Changing a minibinder against a Paludibaculum HPF/RaiA family ribosome-associated protein

Target: MNLSIRTHGIELTGELQQYVERRIGFALDRYETRLSEVVVYLDDTNGPKGGVDKLCQITAELPGIDRVKILEQNATFAGAVDGAARRLGYRIHQVLRRRRPEDAQHRLHRRAARLESVGGAV

Starting binder: SMSVDDLIDRIFELFQAGGSPEGEEEVAELLAELVERADVRELVEFFFRFMSPRDFERLIRIAERLLERMPERSERLERFLRLLREYAERFEQ

Backbone model:
Amino acid sequence: MNLSIRTHGIELTGELQQYVERRIGFALDRYETRLSEVVVYLDDTNGPKGGVDKLCQITAELPGIDRVKILEQNATFAGAVDGAARRLGYRIHQVLRRRRPEDAQHRLHRRAARLESVGGAV
Amino acid sequence: SMSVDDLIDRIFELFQAGGSPEGEEEVAELLAELVERADVRELVEFFFRFMSPRDFERLIRIAERLLERMPERSERLERFLRLLREYAERFEQ
């Protein structure tokens, strides 16, 4: 996958870039072969006012399947990036699970216990 | 009846809705069922990957309270809690 980082109103320092790369890798490494492009946008929306004003938007392309977009705000860029990356990874997991019948059927094999409880028919 | 994936999805929904006592009680009930049906290590790794550090710590507290009130010790829940605590040390501050 290709990762692009764009900023508005802030400088993309090497430290911030490395943090974003680390968080994106952590959240999405298992989906790397299914993703073509990931774009991270960072913005300081209300700088002088303070508060929850750091914005992270991440867009991910799943070729032939979907495009997923997450928007997260936080008091810090680290928090905004971390929250956005984690939510994006979870959303991709859900999208892939629901669009692939084979994947949906295989999720139960982890326990080898497809119907342990008769209550499954309740 | 809910699949393992449905149980997991509901837990994430409840954490996103905020931390009400009612929501936490529902998480405890879902977790009790989930721990008996899923691979415990894979479940902990999944939560660690997709939960915020704050929500992960909330999950630990819920698991602790659940373990305390169970009439018999659950080896699977104890292992789950032990792994949660181990993985919690890996969050960057």
């Amino acid at each position: 996958m290709n990762l692009s980082i764009r900023t508005h109103g802030i400088e993309l320092t090497g430290e911030l870039q490395q943090y974003v790369e680390r968080r994106i890798g952590f959240a999405l490494d298992r989906y790397e072969t299914r993703l073509s492009e990931v774009v991270v946008y960072l913005d300081d929306t209300n700088g002088p006012k303070g508060g929850v004003d750091k914005l992270c938007q991440i867009t991910a392309e799943l070729p032939g399947i979907d495009r997923v977009k997450i928007l997260e705000q936080n008091a810090t860029f680290a928090g905004a990036v971390d929250g956005a990356a984690r939510r994006l990874g979870y959303r991709i997991h859900q999208v892939l699970r629901r669009r692939r019948p084979e994947d949906a059927q295989h999720r139960l094999h982890r326990r080898a216990a497809r119907l342990e409880s008769v209550g499954g028919a309740v | 009846s809910m699949s393992v994936d449905d149980l997991i999805d509901r837990i994430f929904e409840l954490f996103q809705a905020g931390g009400s006592p009612e929501g936490e009680e529902e998480v405890a009930e879902l977790l009790a069922e989930l721990v008996e049906r899923a691979d415990v290590r894979e479940l902990v790794e999944f939560f660690f990957r997709f939960m915020s550090p704050r929500d992960f710590e909330r999950l630990i507290r819920i698991a602790e309270r659940l373990l305390e009130r169970m009439p018999e010790r659950s080896e699977r829940l104890e292992r789950f809690l032990r792994l949660l605590r181990e993985y919690a040390e890996r969050f960057e501050q």

All structures and outcomes here are computed by a model, and none has been verified by measurement.

Step 1. Binder E42 has no steady contact, while F48, also in helix 3, lies against target F26 and hydrogen-bonds through its backbone to R86. Does E42D/F48Y make the binder less sticky? Result: No, it is predicted to be stickier, and this becomes the working design. The binder shifts, D42 reaches target V118, and Y48 keeps the old contacts while also leaning on R86. Aromatic rings stack well on arginine, which may help, though either change could be responsible.

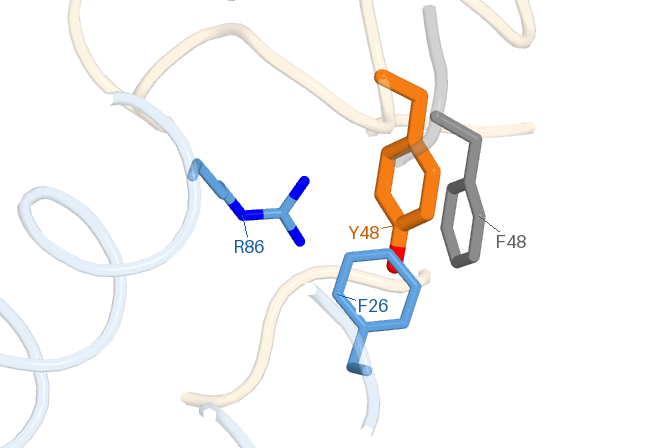
F48Y beside target F26 and R86, with the old side chain gray, the new one orange and target residues blue. These views use one predicted model apiece and draw its polar contacts as dashes; the text follows the consensus of the predictions, so the two can differ.

Step 2. Binder D5, in helix 1, touches target R97 and G119; in helix 3, L43 touches V118 and F46 covers Y90, H93, V118 and G119. Does D5N/L43N/F46I weaken or strengthen the association? Result: It weakens it greatly in the prediction. N5 stays on target R97, but N43 has no steady partner, I46 keeps only H93, and binder Y48 leaves target F26. Lost hydrophobic coverage is a plausible cause.

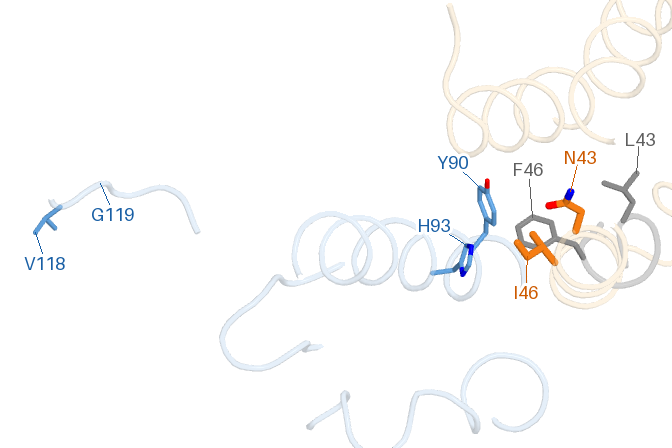
F46I and L43N with target Y90, H93, V118 and G119.

Step 3. Binder D5 meets target R97 and G119, F12 in helix 1 rests on Y90, and R49 in helix 3 presses on the like-charged R30. Would D5E/F12E/R49K bind weaker than the working design, or stronger? Result: Much weaker, the model predicts. E5 gains a salt bridge to target R97, but the shifted binder loses ring contacts with F26 and H93. E12 may be a poor substitute for a ring against target Y90, and K49 still faces a positive charge.

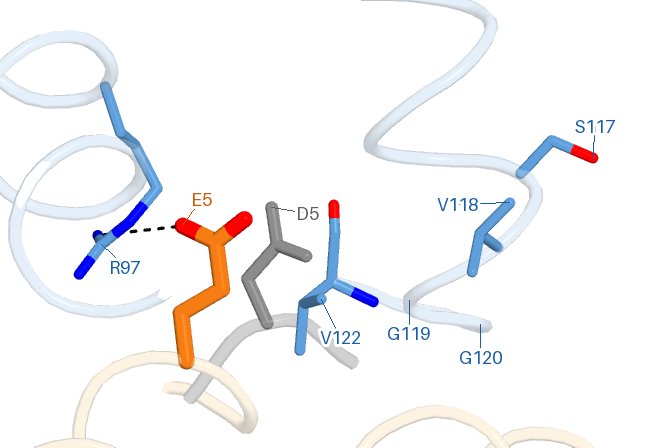
D5E with target R97 and residues including V118 and G119.

Step 4. Binder F12 rests on target Y90, D42 touches V118, and L30 in helix 2 has no steady contact. How does F12H/L30H/D42E bind compared with the working design? Result: More tightly, as modelled, so it is carried forward. H12 keeps a ring on target Y90, while H30 and the restored E42 have no lasting partners. A shift brings hydrogen bonds from binder Q16 to target R87 and from Y48 to R86, which may explain the gain. D42 is evidently dispensable.

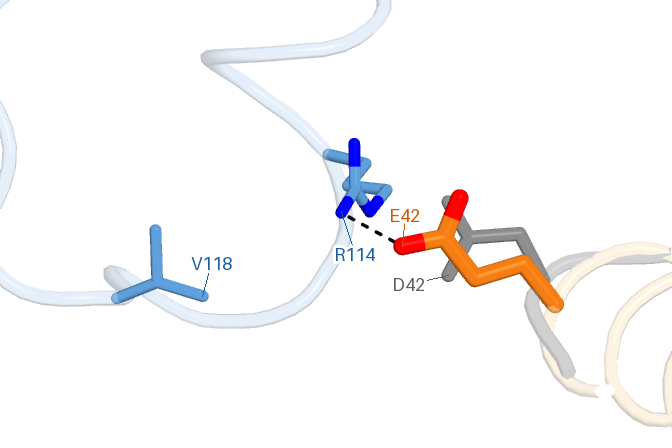
D42E near target R114 and V118.

Step 5. Binder F50, in helix 3, lies across target G89, Y90 and H93; V4 has no steady contact and Q93 grazes A78. Is V4I/F50I/Q93K less sticky? Result: Yes, far less by prediction, and the model cannot place it reliably. Glycine leaves room on a helix surface that a flat ring may fill better than branched isoleucine, although the other changes could contribute.

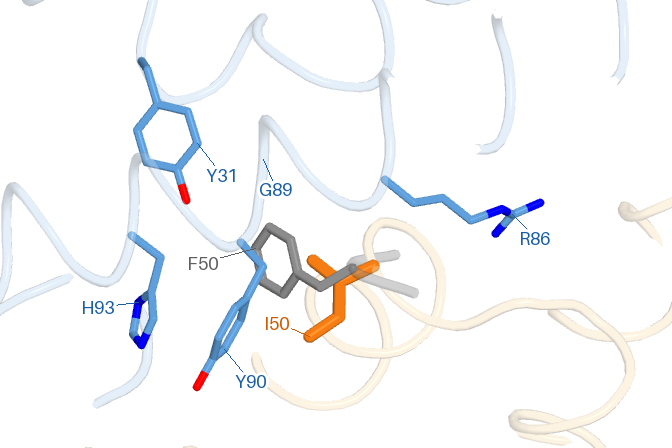
F50I with target Y31, R86, G89, Y90 and H93.

Step 6. Binder D5 touches target R97, R49 meets R30, and F50 covers the G89 patch. Does D5T/R49K/F50L weaken or strengthen the association? Result: The computed association weakens sharply, with no dependable binding position. Leucine preserves hydrophobicity, so the shape of the ring at 50 may matter, but that change is not isolated.

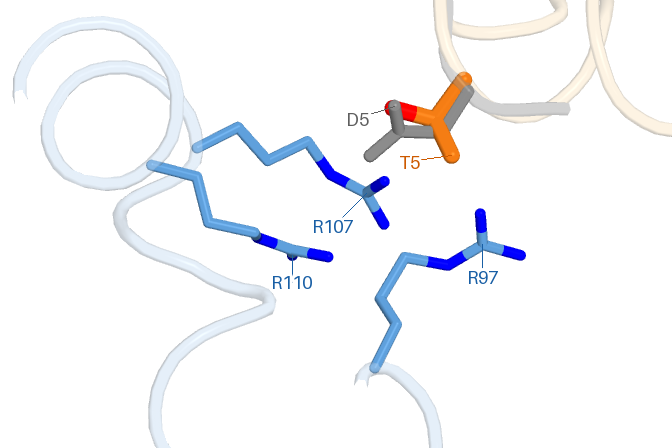
D5T laid onto the earlier design's pose, with target R97, R107 and R110.

Step 7. Binder Q16, in helix 1, hydrogen-bonds to target R87, F50 covers the G89 patch, and F91, in a loop, leans on R86. Would Q16V/F50Y/F91Y bind weaker or stronger? Result: Far weaker, according to the model. Y50 keeps its contacts and adds a hydrogen bond to target Y31, and Y91 stays on R86. V16 cannot hydrogen-bond through its side chain and only brushes target R87, making it the most visible suspect.

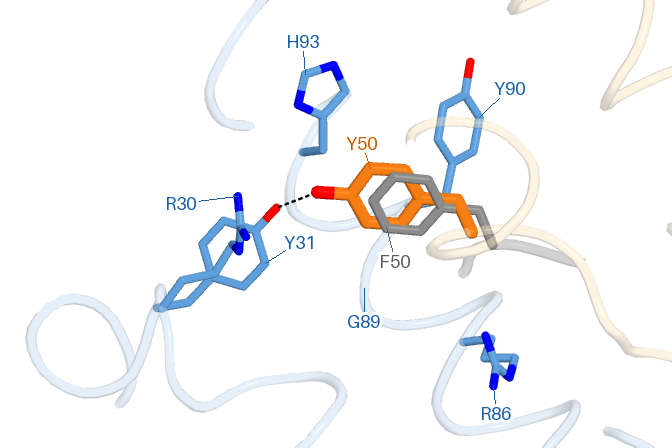
F50Y with target R30, Y31, R86, G89, Y90 and H93.

Step 8. Binder R49 sits against target R30, and E92, in a loop, touches Y19 and forms a salt bridge with R22. How does R49Q/E92Y bind compared with the working design? Result: Much more weakly in the model, which finds no trustworthy placement. Glutamine should relieve a charge repulsion, so suspicion falls on trading the acid at 92 for a bulky ring.

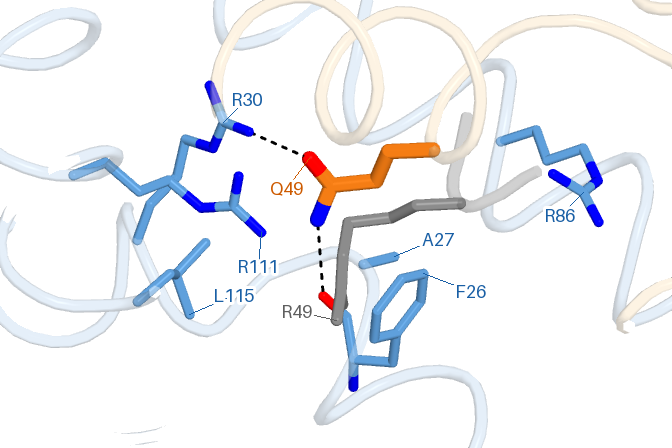
R49Q with nearby target residues including F26, A27 and R30.

Step 9. Binder Q16 bonds to target R87, Y48 engages F26 and R86, and loop residue S52 nestles against G83 and R87. Is Q16E/Y48Q/S52Y less sticky? Result: Yes, it is expected to be much less sticky, and its position is uncertain. Removing the ring at 48 or crowding the space at 52 could each be responsible.

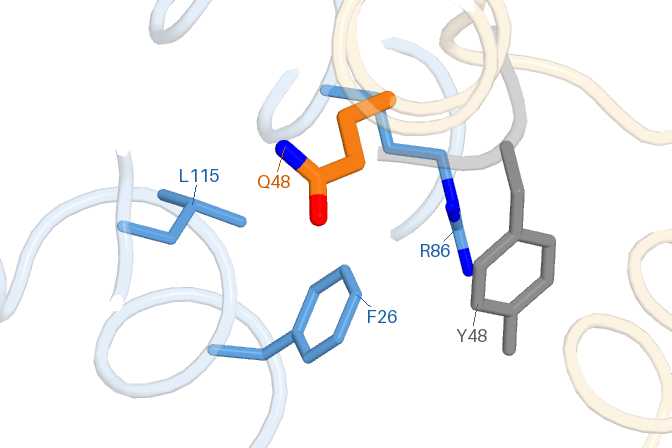
Y48Q laid onto the earlier design's pose, with target F26, R86 and L115.

Step 10. Binder D9, in helix 1, hydrogen-bonds to target Y90 and Q94 and pairs with R97; E92 meets Y19 and R22, and V4 has no steady contact. Does V4N/D9H/E92D weaken or strengthen the association? Result: It weakens it, by prediction. H9 keeps both hydrogen bonds, while N4 and D92 have no steady partners. The salt bridges to target R97 and R22 both disappear, a likely cost on this arginine-rich surface.

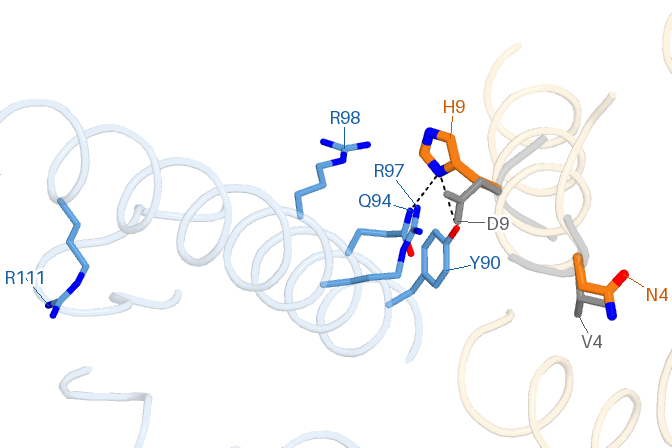
D9H and V4N with target Y90, Q94, R97, R98 and R111.

Step 11. Binder V4 and E42 have no steady contacts, and F50 covers target G89, Y90 and H93. Would V4T/E42P/F50L bind weaker or stronger? Result: Far weaker in the computation, with no convincing placement. The ring at 50 is missing again, though proline may also disturb helix 3.

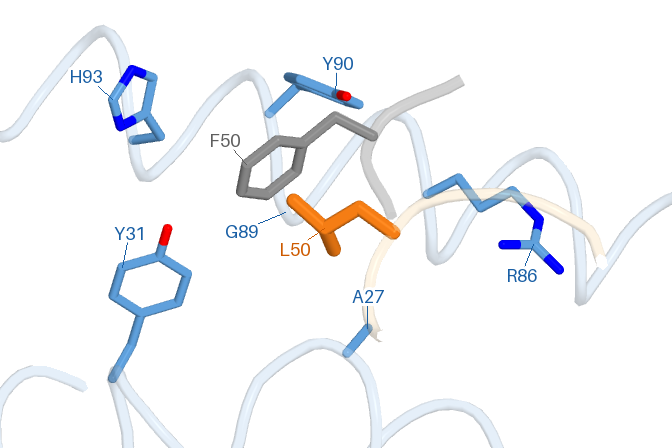
F50L with target A27, Y31, R86, G89, Y90 and H93.

Step 12. Binder Q16 bonds to target R87, and R49 lies against R30. How does Q16E/R49K bind compared with the working design? Result: About equally in the model, so the working design stays. E16 forms a salt bridge with target R87, and K49 forms one with D29 while remaining near the positive R30. These new pairs bring no clear gain, but the tie suggests that neither change alone explains steps 3, 6 or 9.

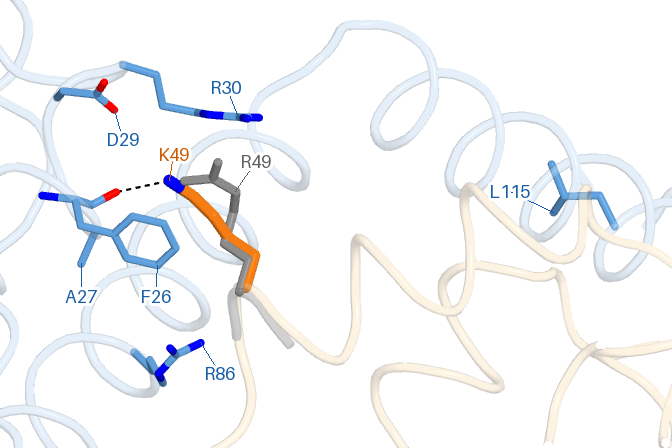
R49K with nearby target residues including F26, D29 and R30.

Step 13. Binder E42 has no steady contact, R49 meets target R30, and F50 covers the G89 patch. Is E42R/R49Y/F50Q less sticky? Result: Yes, predicted stickiness falls steeply, and no reliable arrangement emerges. Flexible, polar glutamine probably cannot replace the ring at 50, though its effect is mixed with the other two.

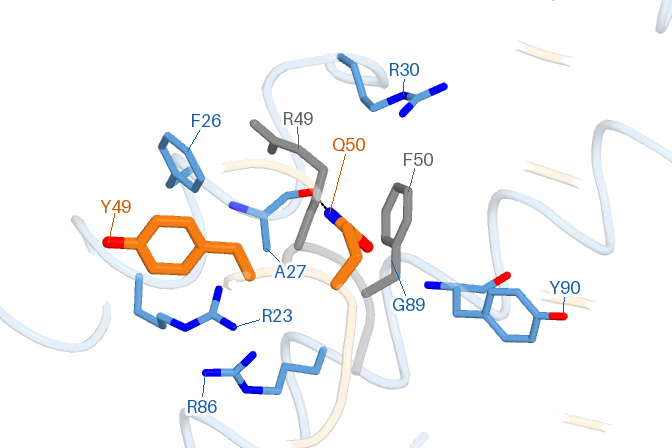
F50Q and R49Y with target residues including F26, R30, G89 and Y90.

Step 14. Binder Q16 bonds to target R87, R49 faces R30, and F50 lies on G89, Y90 and H93. Does Q16D/R49Q/F50Y weaken or strengthen the association? Result: It strengthens it in the model, and this becomes the working design. D16 forms salt bridges with target R87 and R91. Q49 rests on target F26 and R30, hydrogen-bonding to the backbone of the first and also to the second, and Y50 adds a bond to Y31. Better charge matching probably helps, but no single change can take the credit. R49Q and F50Y both appeared in weaker variants, so their companions evidently matter.

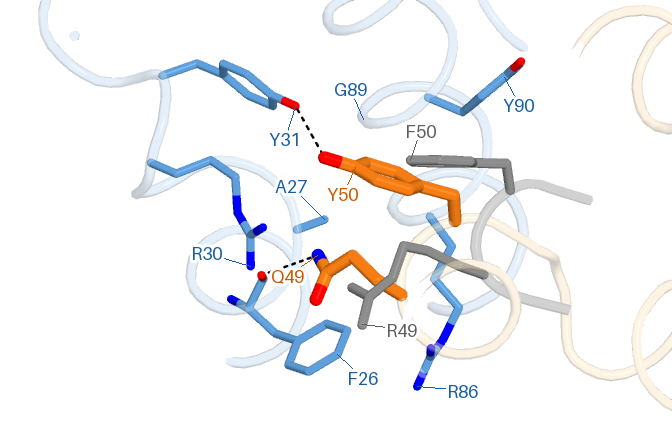
F50Y and R49Q with target residues including F26, R30, Y31, G89 and Y90.

Step 15. Binder D5 touches target R97, L43 has no steady contact, and Q49 bonds to F26 and R30. Would D5Q/L43Y/Q49E bind weaker or stronger? Result: Much weaker, the model suggests. Q5 stays on target R97 and Y43 finds no partner. E49 gains a salt bridge to target R30 but loses the bond to the F26 backbone, perhaps because it lacks glutamine's amide donor. The shift also costs binder Y48 its contact with F26, and D9 its links to Q94 and R98.

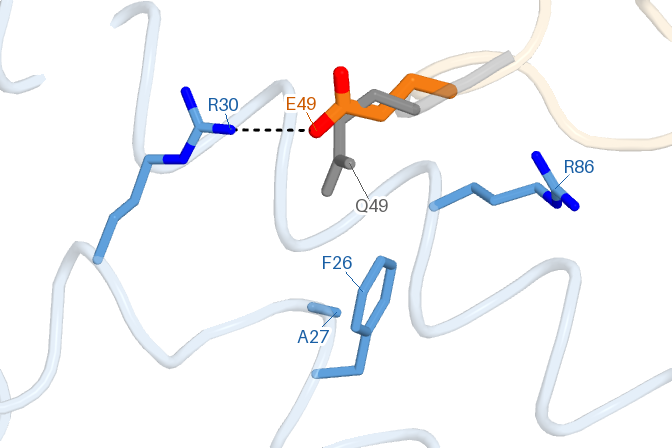
Q49E with target F26, A27, R30 and R86.

Step 16. Binder F46 covers target Y90 and H93, and loop residue M51 grazes R86. How does F46S/M51L bind compared with the working design? Result: More weakly, as computed. L51 still only grazes the target, while S46 loses contact. Binder D5 picks up bonds to target Y90 and H93, but D9 loses its salt bridge to R97. As in step 2, removing the large ring at 46 is a likely cause.

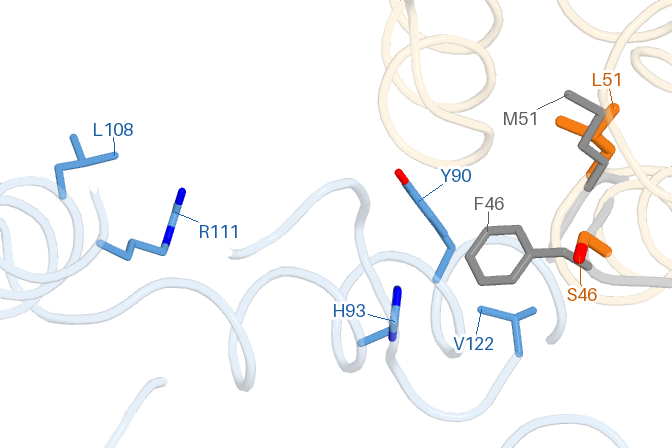
F46S and M51L with target residues including Y90 and H93.

Step 17. Binder S52 rests on target G83 and R87, while E42 and E92 only brush R114 and Y19, respectively. Is E42H/S52N/E92D less sticky? Result: No, it is predicted to be about equally sticky, and is not carried forward. N52 adds a hydrogen bond to target E72, and binder R54 pairs with it too, but contacts with target R30 and D82 loosen. Gains and losses may cancel. H42 and D92 make little or no contact.

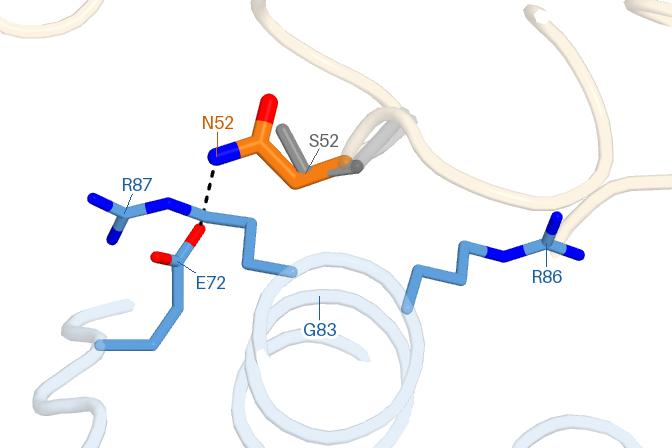
S52N with target E72, G83, R86 and R87.

Step 18. Binder A38 grazes target L115, E45 has no steady contact, and F91 leans on R86. Does A38R/E45Q/F91R weaken or strengthen the association? Result: It weakens it severely in the prediction. R38 and Q45 find no partners, and R91 places a positive charge beside target R86. Binder D9 loses its salt bridges to target R97 and R98, though D5 gains one. All three changes make the binder more positive, which probably suits this surface poorly.

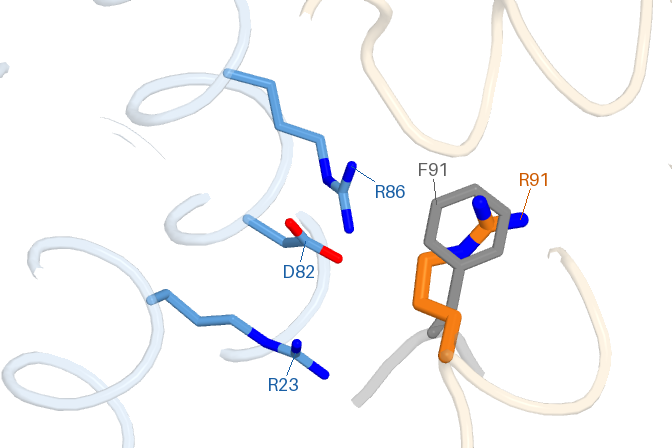
F91R with the old binder laid onto the new pose, and target R23, D82 and R86.

Step 19. Binder H12 rests on target Y90, and Y50 covers the G89 patch and bonds to Y31. Would H12R/Y50H bind weaker or stronger? Result: Far weaker, by prediction, with no secure placement. Histidine may be too small and polar at 50, or arginine at 12 may be repelled by the target's arginines.

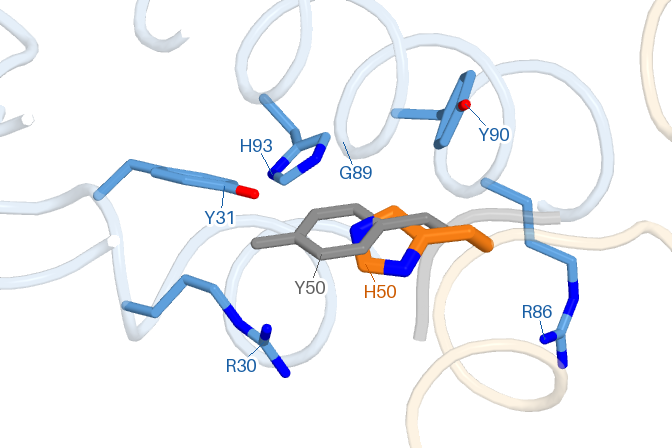
Y50H with target R30, Y31, R86, G89, Y90 and H93.

The best design comes from step 14 and carries F12H/Q16D/L30H/F48Y/R49Q/F50Y. It is predicted to bind far better than the start, with a confidently modelled interface.

Final binder: SMSVDDLIDRIHELFDAGGSPEGEEEVAEHLAELVERADVRELVEFFYQYMSPRDFERLIRIAERLLERMPERSERLERFLRLLREYAERFEQ

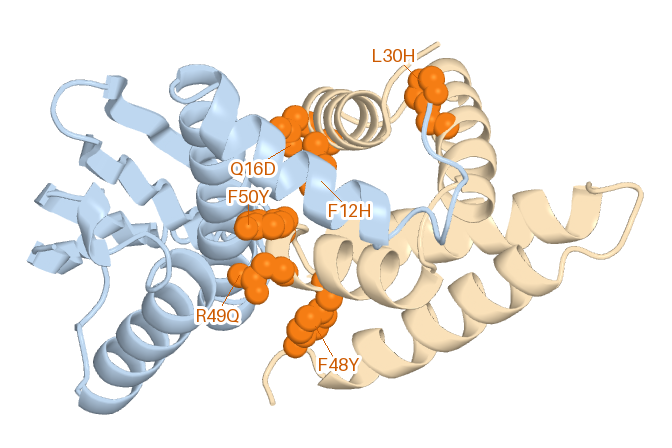
The final complex, with the target pale blue, the binder pale orange and side chains that differ from the start as orange spheres.

The predictions favor aromatic rings against the target's helices: binder F46 on target Y90 and H93, Y48 on F26 and R86, phenylalanine or tyrosine at 50 over G89, H12 on Y90, and F91 on R86. Around them, they favor acids facing the target's arginines, with binder D5 and D9 by R97 and D16 by R87 and R91. At binder position 49, neutral glutamine suits the target's F26 backbone and R30, while serine or asparagine fits at 52.

They disfavor replacing the rings at 46, 48 and 50 with smaller or non-aromatic side chains, and adding positive charge near the target's arginines. A new salt bridge is no guarantee of better predicted binding, especially when ring contacts are lost with it. Because every step combines changes, these preferences remain inferences.